Side-chain swaps in a minibinder against a NUDIX domain protein

The target, a NUDIX domain-containing protein from Chloroflexota: MNKHHHHKPSGLKTNKIGNETCVICGQVMYLDPKLVVAAIISDDNGIILVKRAIEPGVGKWSFPSGYVNRGETLESAMSREVMEECGIKVSVGWVSGLYSTEGNPIVLAVFNVDWLSGKLKVNDSETTDVRVFPINQLPDLAFEHDKNIIQDWVNNLEMRNVSR

The starting binder, 77 residues long: SEQEAYERRKAEFKRTKELIIIAQVRLVPVQEAIKNSGVAGSKEGKEALKLIEAALNALGKLGSKNKKAREEDERKQ

In silico complex, binder last:
Amino acid sequence: MNKHHHHKPSGLKTNKIGNETCVICGQVMYLDPKLVVAAIISDDNGIILVKRAIEPGVGKWSFPSGYVNRGETLESAMSREVMEECGIKVSVGWVSGLYSTEGNPIVLAVFNVDWLSGKLKVNDSETTDVRVFPINQLPDLAFEHDKNIIQDWVNNLEMRNVSR
Amino acid sequence: SEQEAYERRKAEFKRTKELIIIAQVRLVPVQEAIKNSGVAGSKEGKEALKLIEAALNALGKLGSKNKKAREEDERKQ
């Protein structure tokens, strides 16, 4: 519970783990991780990837993804990012995995996402292209964990199909 | 009801799509393993790689067939 006190911080110092301490009252201000959601959206012809227009990874392909806004559910953020980057209406399903790297403030939550309707269309300036890639023809992906993300997702699909 | 039957068919198309994807994702690492092995250049290694690639292509065509069937079913709904 990191309720900040009612005065504005006038100075901050960073402790060993990156948290800041107000020099006026001594209260520790905990830096939140940055929460990113990403979608694996499959079609019979493969999975949907988007081509990045901005750093990091300009010109590389990645899963549709973006930051979660304060007060937004993870599912709402995921649906919003997919509409912005891919132009399609989706149903956000189960969490396939959570990923983090030492020293990186990002925590990545990956969802299995179902394509409900619409045709692929880029609707923002941070994306230059969107395509379905066949499983055996995936491009090099932009980010750490991407290989593990696909394997983890398939492990989950397999488990869900066995229990049926 | 007719709506329940439609929902059942939708679930069946989705399951078929998922099973095909699982097969494809599993076969790609097998190709990589053979390519990185000491037998990749052998006659048997080359034949195994050819057959796996053919299987991946066939699974892709099967996925396309499943998609067409699903789209036809949706059009009739």
């Amino acid at each position: 519970m990191n309720k900040h006190h009612h005065h504005k911080p006038s100075g901050l110092k960073t402790n060993k783990i990156g948290n800041e301490t107000c020099v006026i009252c001594g209260q520790v201000m905990y830096l939140d991780p940055k929460l990113v959601v990403a979608a694996i959206i499959s079609d019979d012809n493969g999975i949907i990837l988007v081509k990045r227009a901005i750093e990091p990874g300009v010109g590389k392909w990645s899963f549709p993804s973006g930051y979660v806004n304060r007060g937004e559910t993870l599912e709402s953020a995921m649906s919003r990012e997919v509409m912005e980057e891919c132009g399609i209406k989706v149903s956000v399903g189960w969490v396939s995995g959570l990923y983090s790297t030492e020293g990186n403030p990002i925590v990545l939550a990956v969802f299995n996402v179902d394509w409900l309707s619409g045709k692929l269309k880029v609707n923002d300036s941070e994306t230059t292209d969107v395509r379905v890639f066949p499983i055996n023809q995936l491009p090099d992906l932009a980010f750490e964990h991407d290989k593990n993300i696909i394997q983890d997702w398939v492990n989950n699909l397999e488990m869900r199909n066995v229990s049926r | 009801s007719e709506q329940e039957a439609y929902e059942r068919r939708k679930a069946e198309f989705k399951r078929t799509k998922e099973l095909i994807i699982i097969a494809q994702v599993r076969l790609v690492p097998v190709q990589e393993a053979i390519k990185n092995s000491g037998v990749a250049g052998s006659k048997e290694g080359k034949e195994a790689l050819k057959l796996i690639e053919a299987a991946l292509n066939a699974l892709g065509k099967l996925g396309s067939k499943n998609k067409k069937a699903r789209e036809e079913d949706e059009r009739k709904q």

The binder's first helix lay against target residues I135, W153, V154 and L157, with polar contacts on either side. Its second helix reached the target's N136 and the acidic turn formed by D43, D44 and N45. All structures and binding effects described here were computed, and none was measured.

1. The first round tested V28L/R70M. Binder V28 rested against target N136, and R70 formed salt bridges with D43 and D44. With these swaps, the binder was predicted to bind about as before, and the starting design was kept. L28 met target I135 instead, while M70 lost touch with the target. The arginine's salt bridges seemed dispensable, unless gains elsewhere masked their loss.

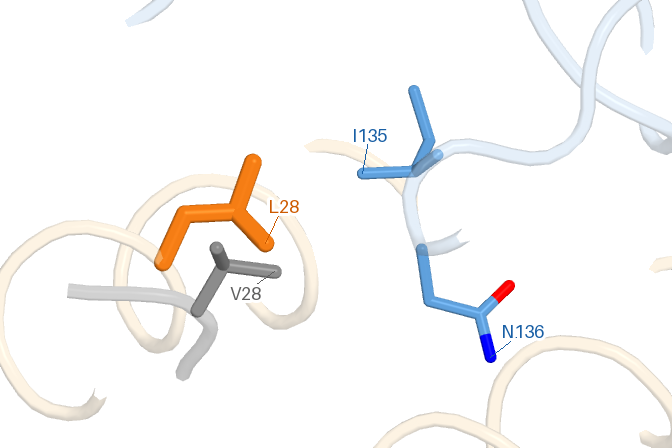
V28L beside target I135 and N136, with the old side chain gray, the new one orange and target residues blue. Each close-up shows one of several predicted models, with close polar atoms joined by dashes; the discussion ignores those that don't recur across predictions.

2. L56I/K67N changed a leucine touching target N136 and a lysine paired with D43. In this variant, predicted recognition was far poorer than in the starting design. I56 still met N136, but N67 lacked the salt bridge, and binder S64 lost its hydrogen bond to N45. Removing a positive charge beside the acidic turn probably contributed.

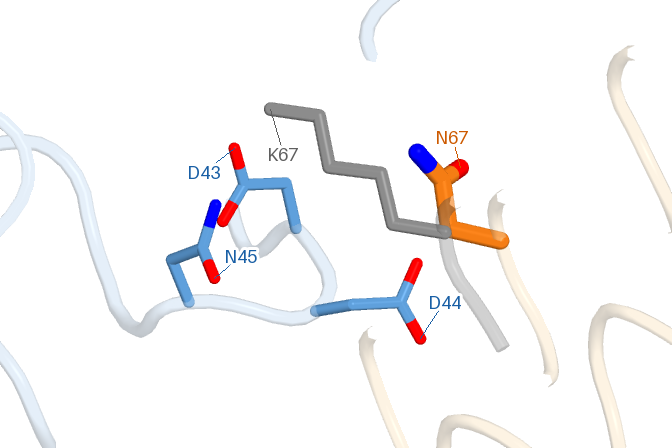
K67N with target D43, D44 and N45.

3. K17Q/L56V replaced the same leucine and a lysine that hydrogen-bonded to target S42 and lay along D43 and D44. Following these swaps, the target was expected to be bound far less well. V56 still reached N136, but Q17 only grazed the turn, and binder S64 and N66 lost their hydrogen bonds to it. The long, charged lysine may have steadied that whole patch.

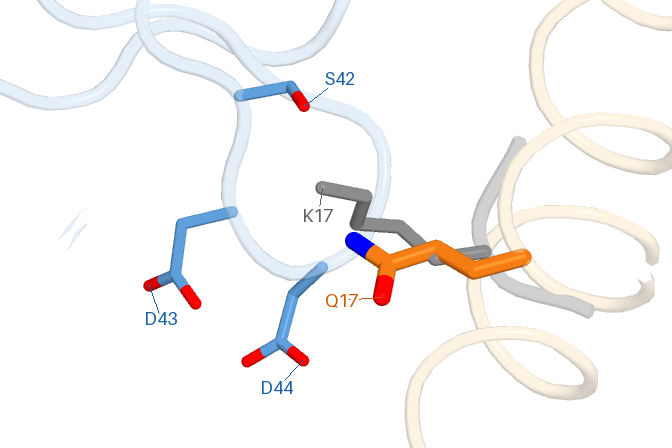
K17Q with target S42, D43 and D44.

4. In K14Y/G63Q, the old lysine paired with target D114 and the glycine just brushed D44. Were the binder to take on both swaps, the predicted result would be a large loss of binding. Y14 found no lasting partner, while Q63 pressed against D44 and the hydrogen bonds from binder S64 and N66 disappeared. The lost charge pair, crowding at the turn, or both could have been responsible.

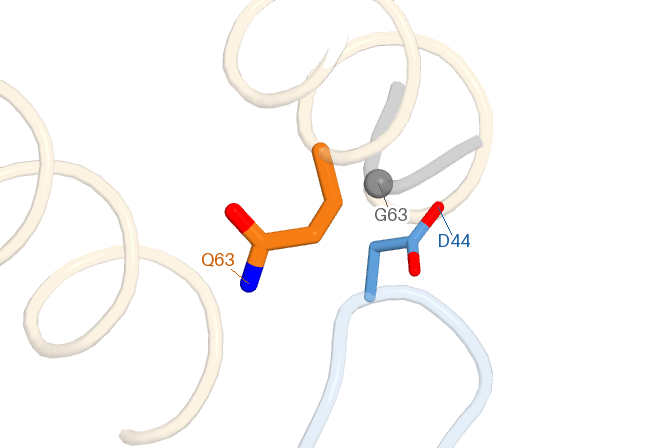
G63Q with target D44.

5. L56F/R70E again altered the leucine at target N136 and the arginine paired with D43 and D44. Introducing these swaps decreased predicted affinity. F56 kept its contact, and E70 made none. Since neutral methionine had been tolerated at 70, repulsion from the aspartates was a likelier cause than the missing salt bridges.

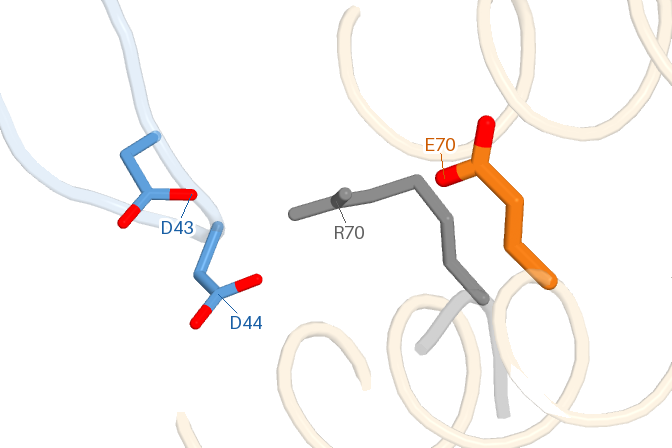
R70E with target D43 and D44.

6. E18N/G60Q replaced a glutamate that touched target L157, hydrogen-bonded to N161 and paired with R164, along with a glycine that made no lasting contact. With these swaps, the binder was predicted to bind more avidly, and it became the best design so far. N18 gave up the salt bridge but nestled against N161, which gained a backbone hydrogen bond with binder R15. Q60 bonded to the backbone of target N45 and touched P134. Either set of contacts might have helped.

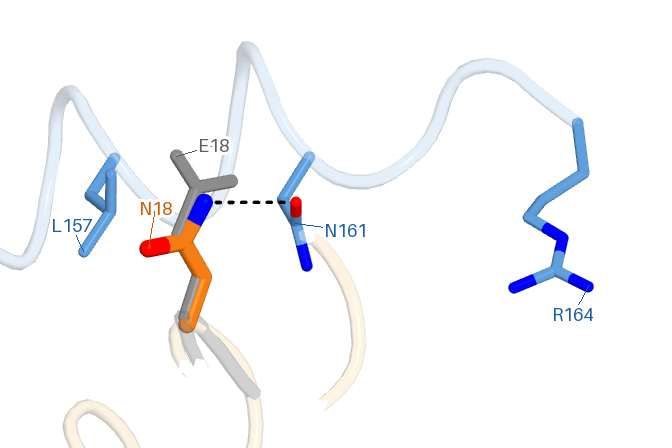
E18N with target L157, N161 and R164.

7. V28S/G63Q changed residues that now only skimmed target I135 and D44, respectively. In this variant, modelled recognition was poorer than in the best design so far. S28 made no lasting contact, Q63 again pressed on D44, and binder Q60 and S64 lost their hydrogen bonds to N45. The recurring loss at S64 suggested that glutamine at 63 crowded the turn.

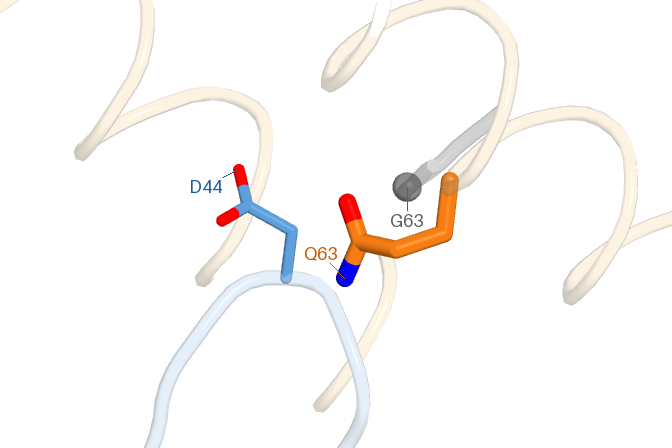
G63Q next to target D44.

8. E53K/N57K altered residues at the fringe of target N136. Following these swaps, the target was expected to be bound about as well as by the best design so far, which was retained. Neither lysine engaged the target, and binder Q60 lost its bond to N45. These positions were probably too peripheral for added charge to matter.

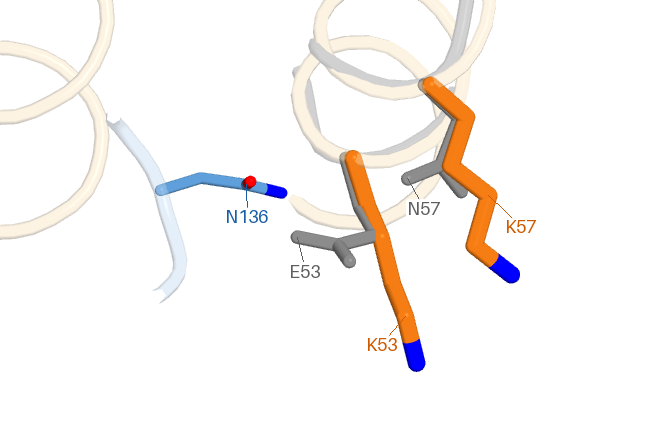
N57K and E53K with target N136.

9. In A23L/P29N, the alanine had no regular partner and the proline only grazed target Q151. Were the binder to adopt these swaps, the predicted result would be improved binding, so this became the best design so far. N29 hydrogen-bonded to Q151 and binder I21 reached I135, although Q60 loosened its hold and L23 stayed clear of the target. The new bond may have helped, as may relief of the strain that proline places on a helix.

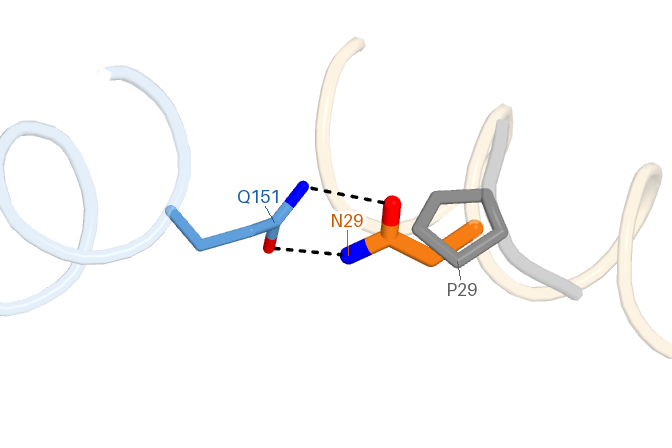
P29N with target Q151.

10. I21F/N29H changed the isoleucine against target I135 and W153 and the asparagine bonded to Q151. Introducing these swaps sharply decreased predicted affinity. F21 kept its neighbours and spread onto S42, D43, D44 and G46, while H29 lost the hydrogen bond. More contact was no guarantee of fit, and the ring may have intruded on the polar turn.

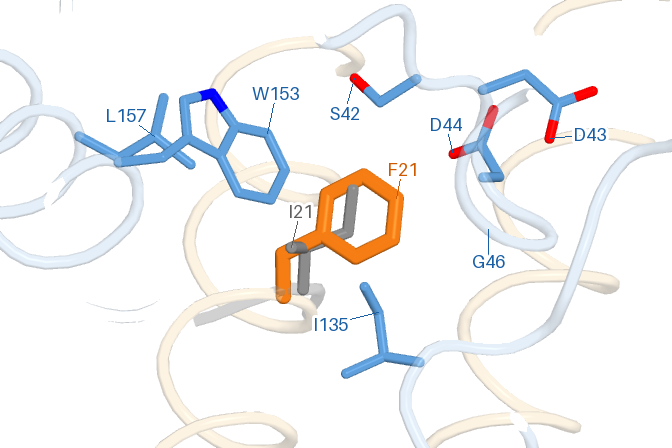
I21F with target S42, D43, D44, G46, I135, W153 and L157.

11. S64Q/K67E replaced the serine bonded to target N45 and the lysine paired with D43. With these swaps, the binder was expected to bind less avidly. Q64 preserved the hydrogen bond, but E67 placed a negative charge beside D44, and binder I21 and V25 slipped off I135. As in round 2, losing the positive charge at 67 was a plausible cause.

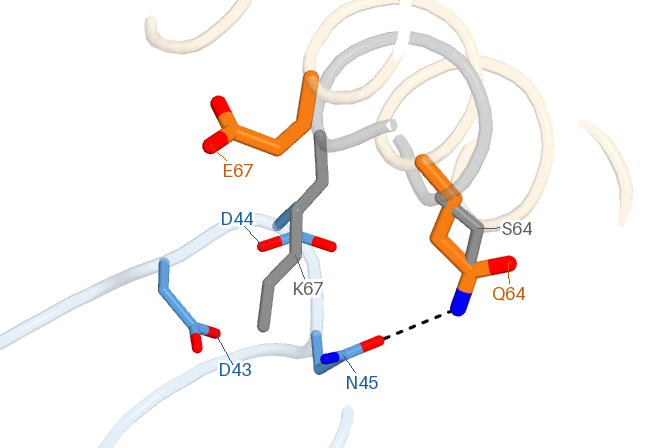
K67E and S64Q with target D43, D44 and N45.

12. In E32P/R70E, the original glutamate lay outside the interface and the arginine paired with target D44. Predicted recognition in this variant was poorer than in the best design so far. P32 made no contact, and E70 sat close to the like charge of D44. Repulsion fitted round 5 as well, though the proline may also have disturbed the first helix.

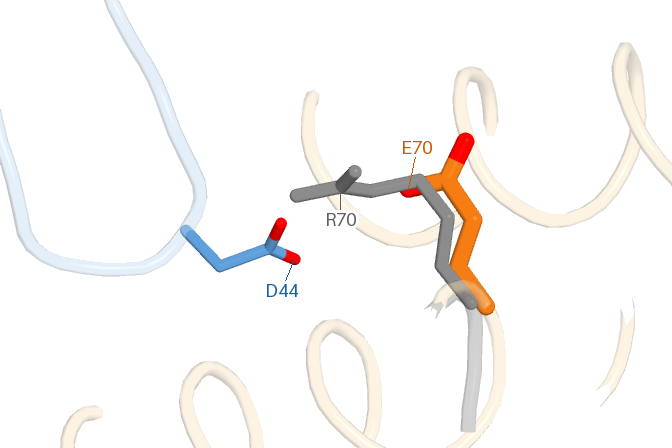
R70E next to target D44.

13. R15W/V25S changed an arginine lying along target N161 and S163 and a valine against I135 and V154. Following these swaps, the target was predicted to be bound about equally well, and they were not kept. W15 added contact with R164 and a hydrogen bond to the backbone of S163. S25 left I135 but bonded to Q151. The polar gains may have offset the lost hydrophobic contact.

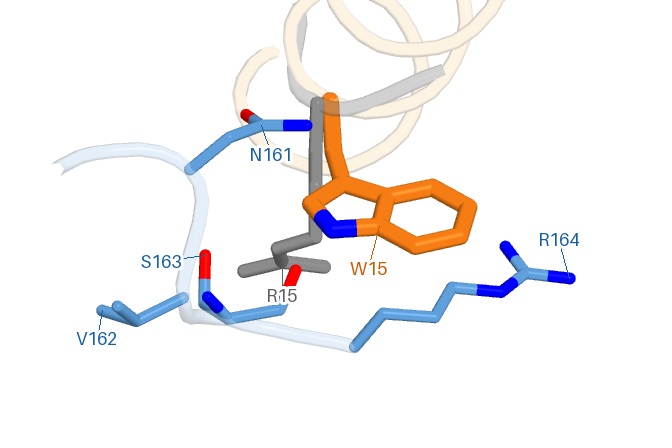
R15W with target N161, V162, S163 and R164.

14. N18E/Q60G reversed round 6, removing an asparagine at target L157 and N161 and a glutamine now only skimming D44, N45 and P134. Were the binder to revert, the expected result would be little change in binding, so the best design so far stood. E18 still touched L157 and bonded to N161, while G60 made no contact. The earlier benefit apparently mattered less once L23 and N29 were present.

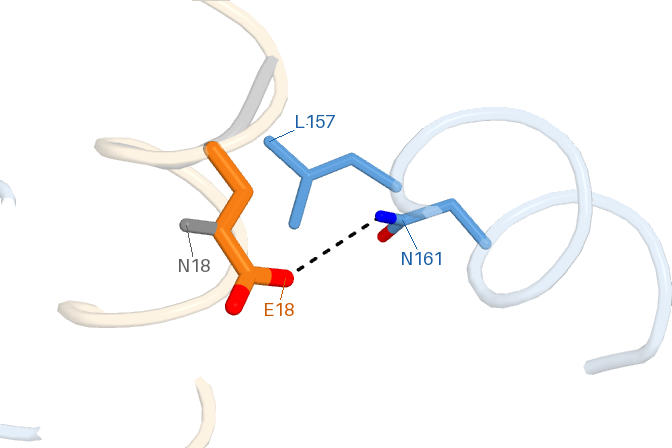
N18E with target L157 and N161.

15. N18E/K68E changed that asparagine again, along with a lysine outside the interface. Introducing these swaps left predicted affinity about unchanged, and neither was adopted. E18 regained its salt bridge with target R164, binder R15 lost its backbone bond to N161, and E68 touched nothing on the target. Position 18 seemed to accept either residue, both of which could reach L157 and bond to N161.

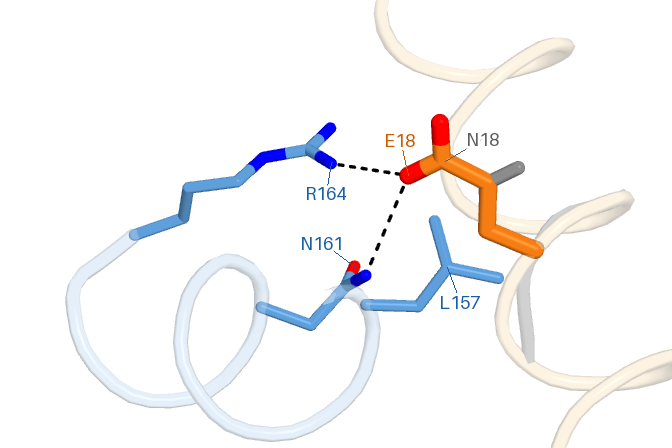
N18E with target L157, N161 and R164.

16. L19M/L56H replaced leucines that grazed target N161 and rested on N136, respectively. With these swaps, the binder was predicted to bind much as before, and the best design so far was kept. Both new residues reproduced the old contacts. Every residue tried at 56 had reached N136, so that contact could not explain their differing outcomes.

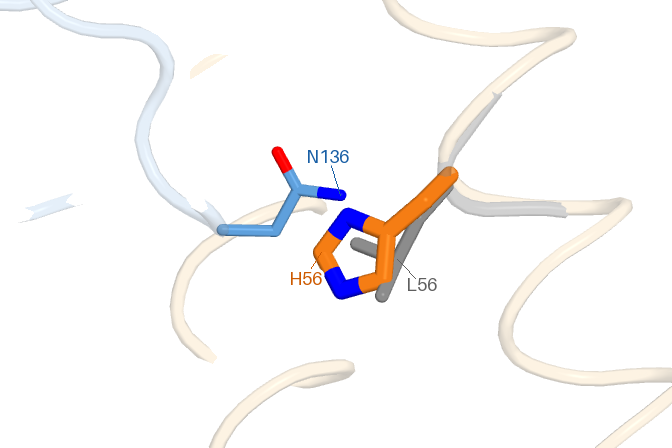
L56H with target N136.

17. I21S/Q60T changed the isoleucine against target I135 and W153 and the loosely engaged glutamine. In this variant, computed recognition was poorer than in the best design so far. S21 only brushed its surroundings, and T60 grazed N136. Taken with round 10, this suggested that position 21 suited a medium-sized hydrophobic side chain.

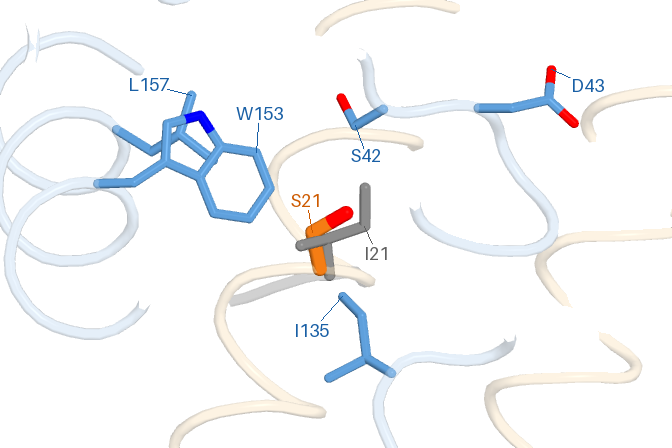
I21S with target S42, D43, I135, W153 and L157.

18. V28P/N57Q replaced a valine against target I135 and N136 and an asparagine at the edge of N136. Following these swaps, the target was expected to be bound less well. P28 scarcely reached N136, Q57 made no contact, and binder N18 and L56 lost their close fit to the target. Proline may have distorted the first helix, which would account for losses so far away.

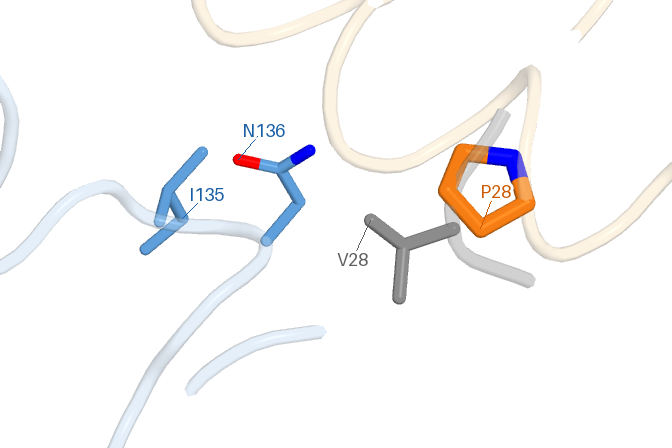
V28P with target I135 and N136.

The best design overall came from round 9 and carried E18N/A23L/P29N/G60Q: SEQEAYERRKAEFKRTKNLIIILQVRLVNVQEAIKNSGVAGSKEGKEALKLIEAALNALQKLGSKNKKAREEDERKQ

It was predicted to bind far better than the starting design, with a confidently modelled interface.

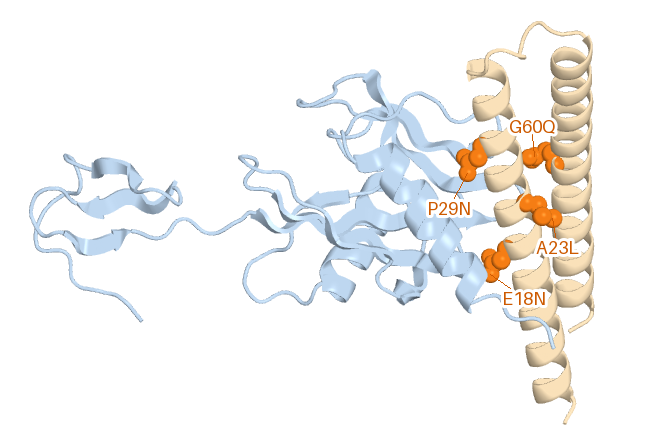
The final complex, with the target pale blue, the binder pale orange and side chains that differ from the start as orange spheres.

Because swaps came in pairs, the preferences of single positions remained inferences. The predictions favored a hydrophobic face on the first helix, with binder I21, I22, V25 and V28 covering target I135, W153, V154 and L157. Isoleucine suited 21 and valine or leucine suited 28, while 25 tolerated serine alongside W15. Around this face, they favored asparagine at 29 for target Q151, asparagine or glutamate at 18 for N161, and lysine at 14 for D114. Binder R26 paired with target E158, but like I22 it was never varied.

At the acidic turn, the predictions favored lysines at binder positions 17 and 67, glycine at 63, and hydrogen bonding from 64 and 66. Position 70 accepted arginine or methionine, and 56 leucine or histidine. They weighed against negative charge at 67 or 70, added bulk at 63, a much larger or smaller residue at 21, and proline within the first helix.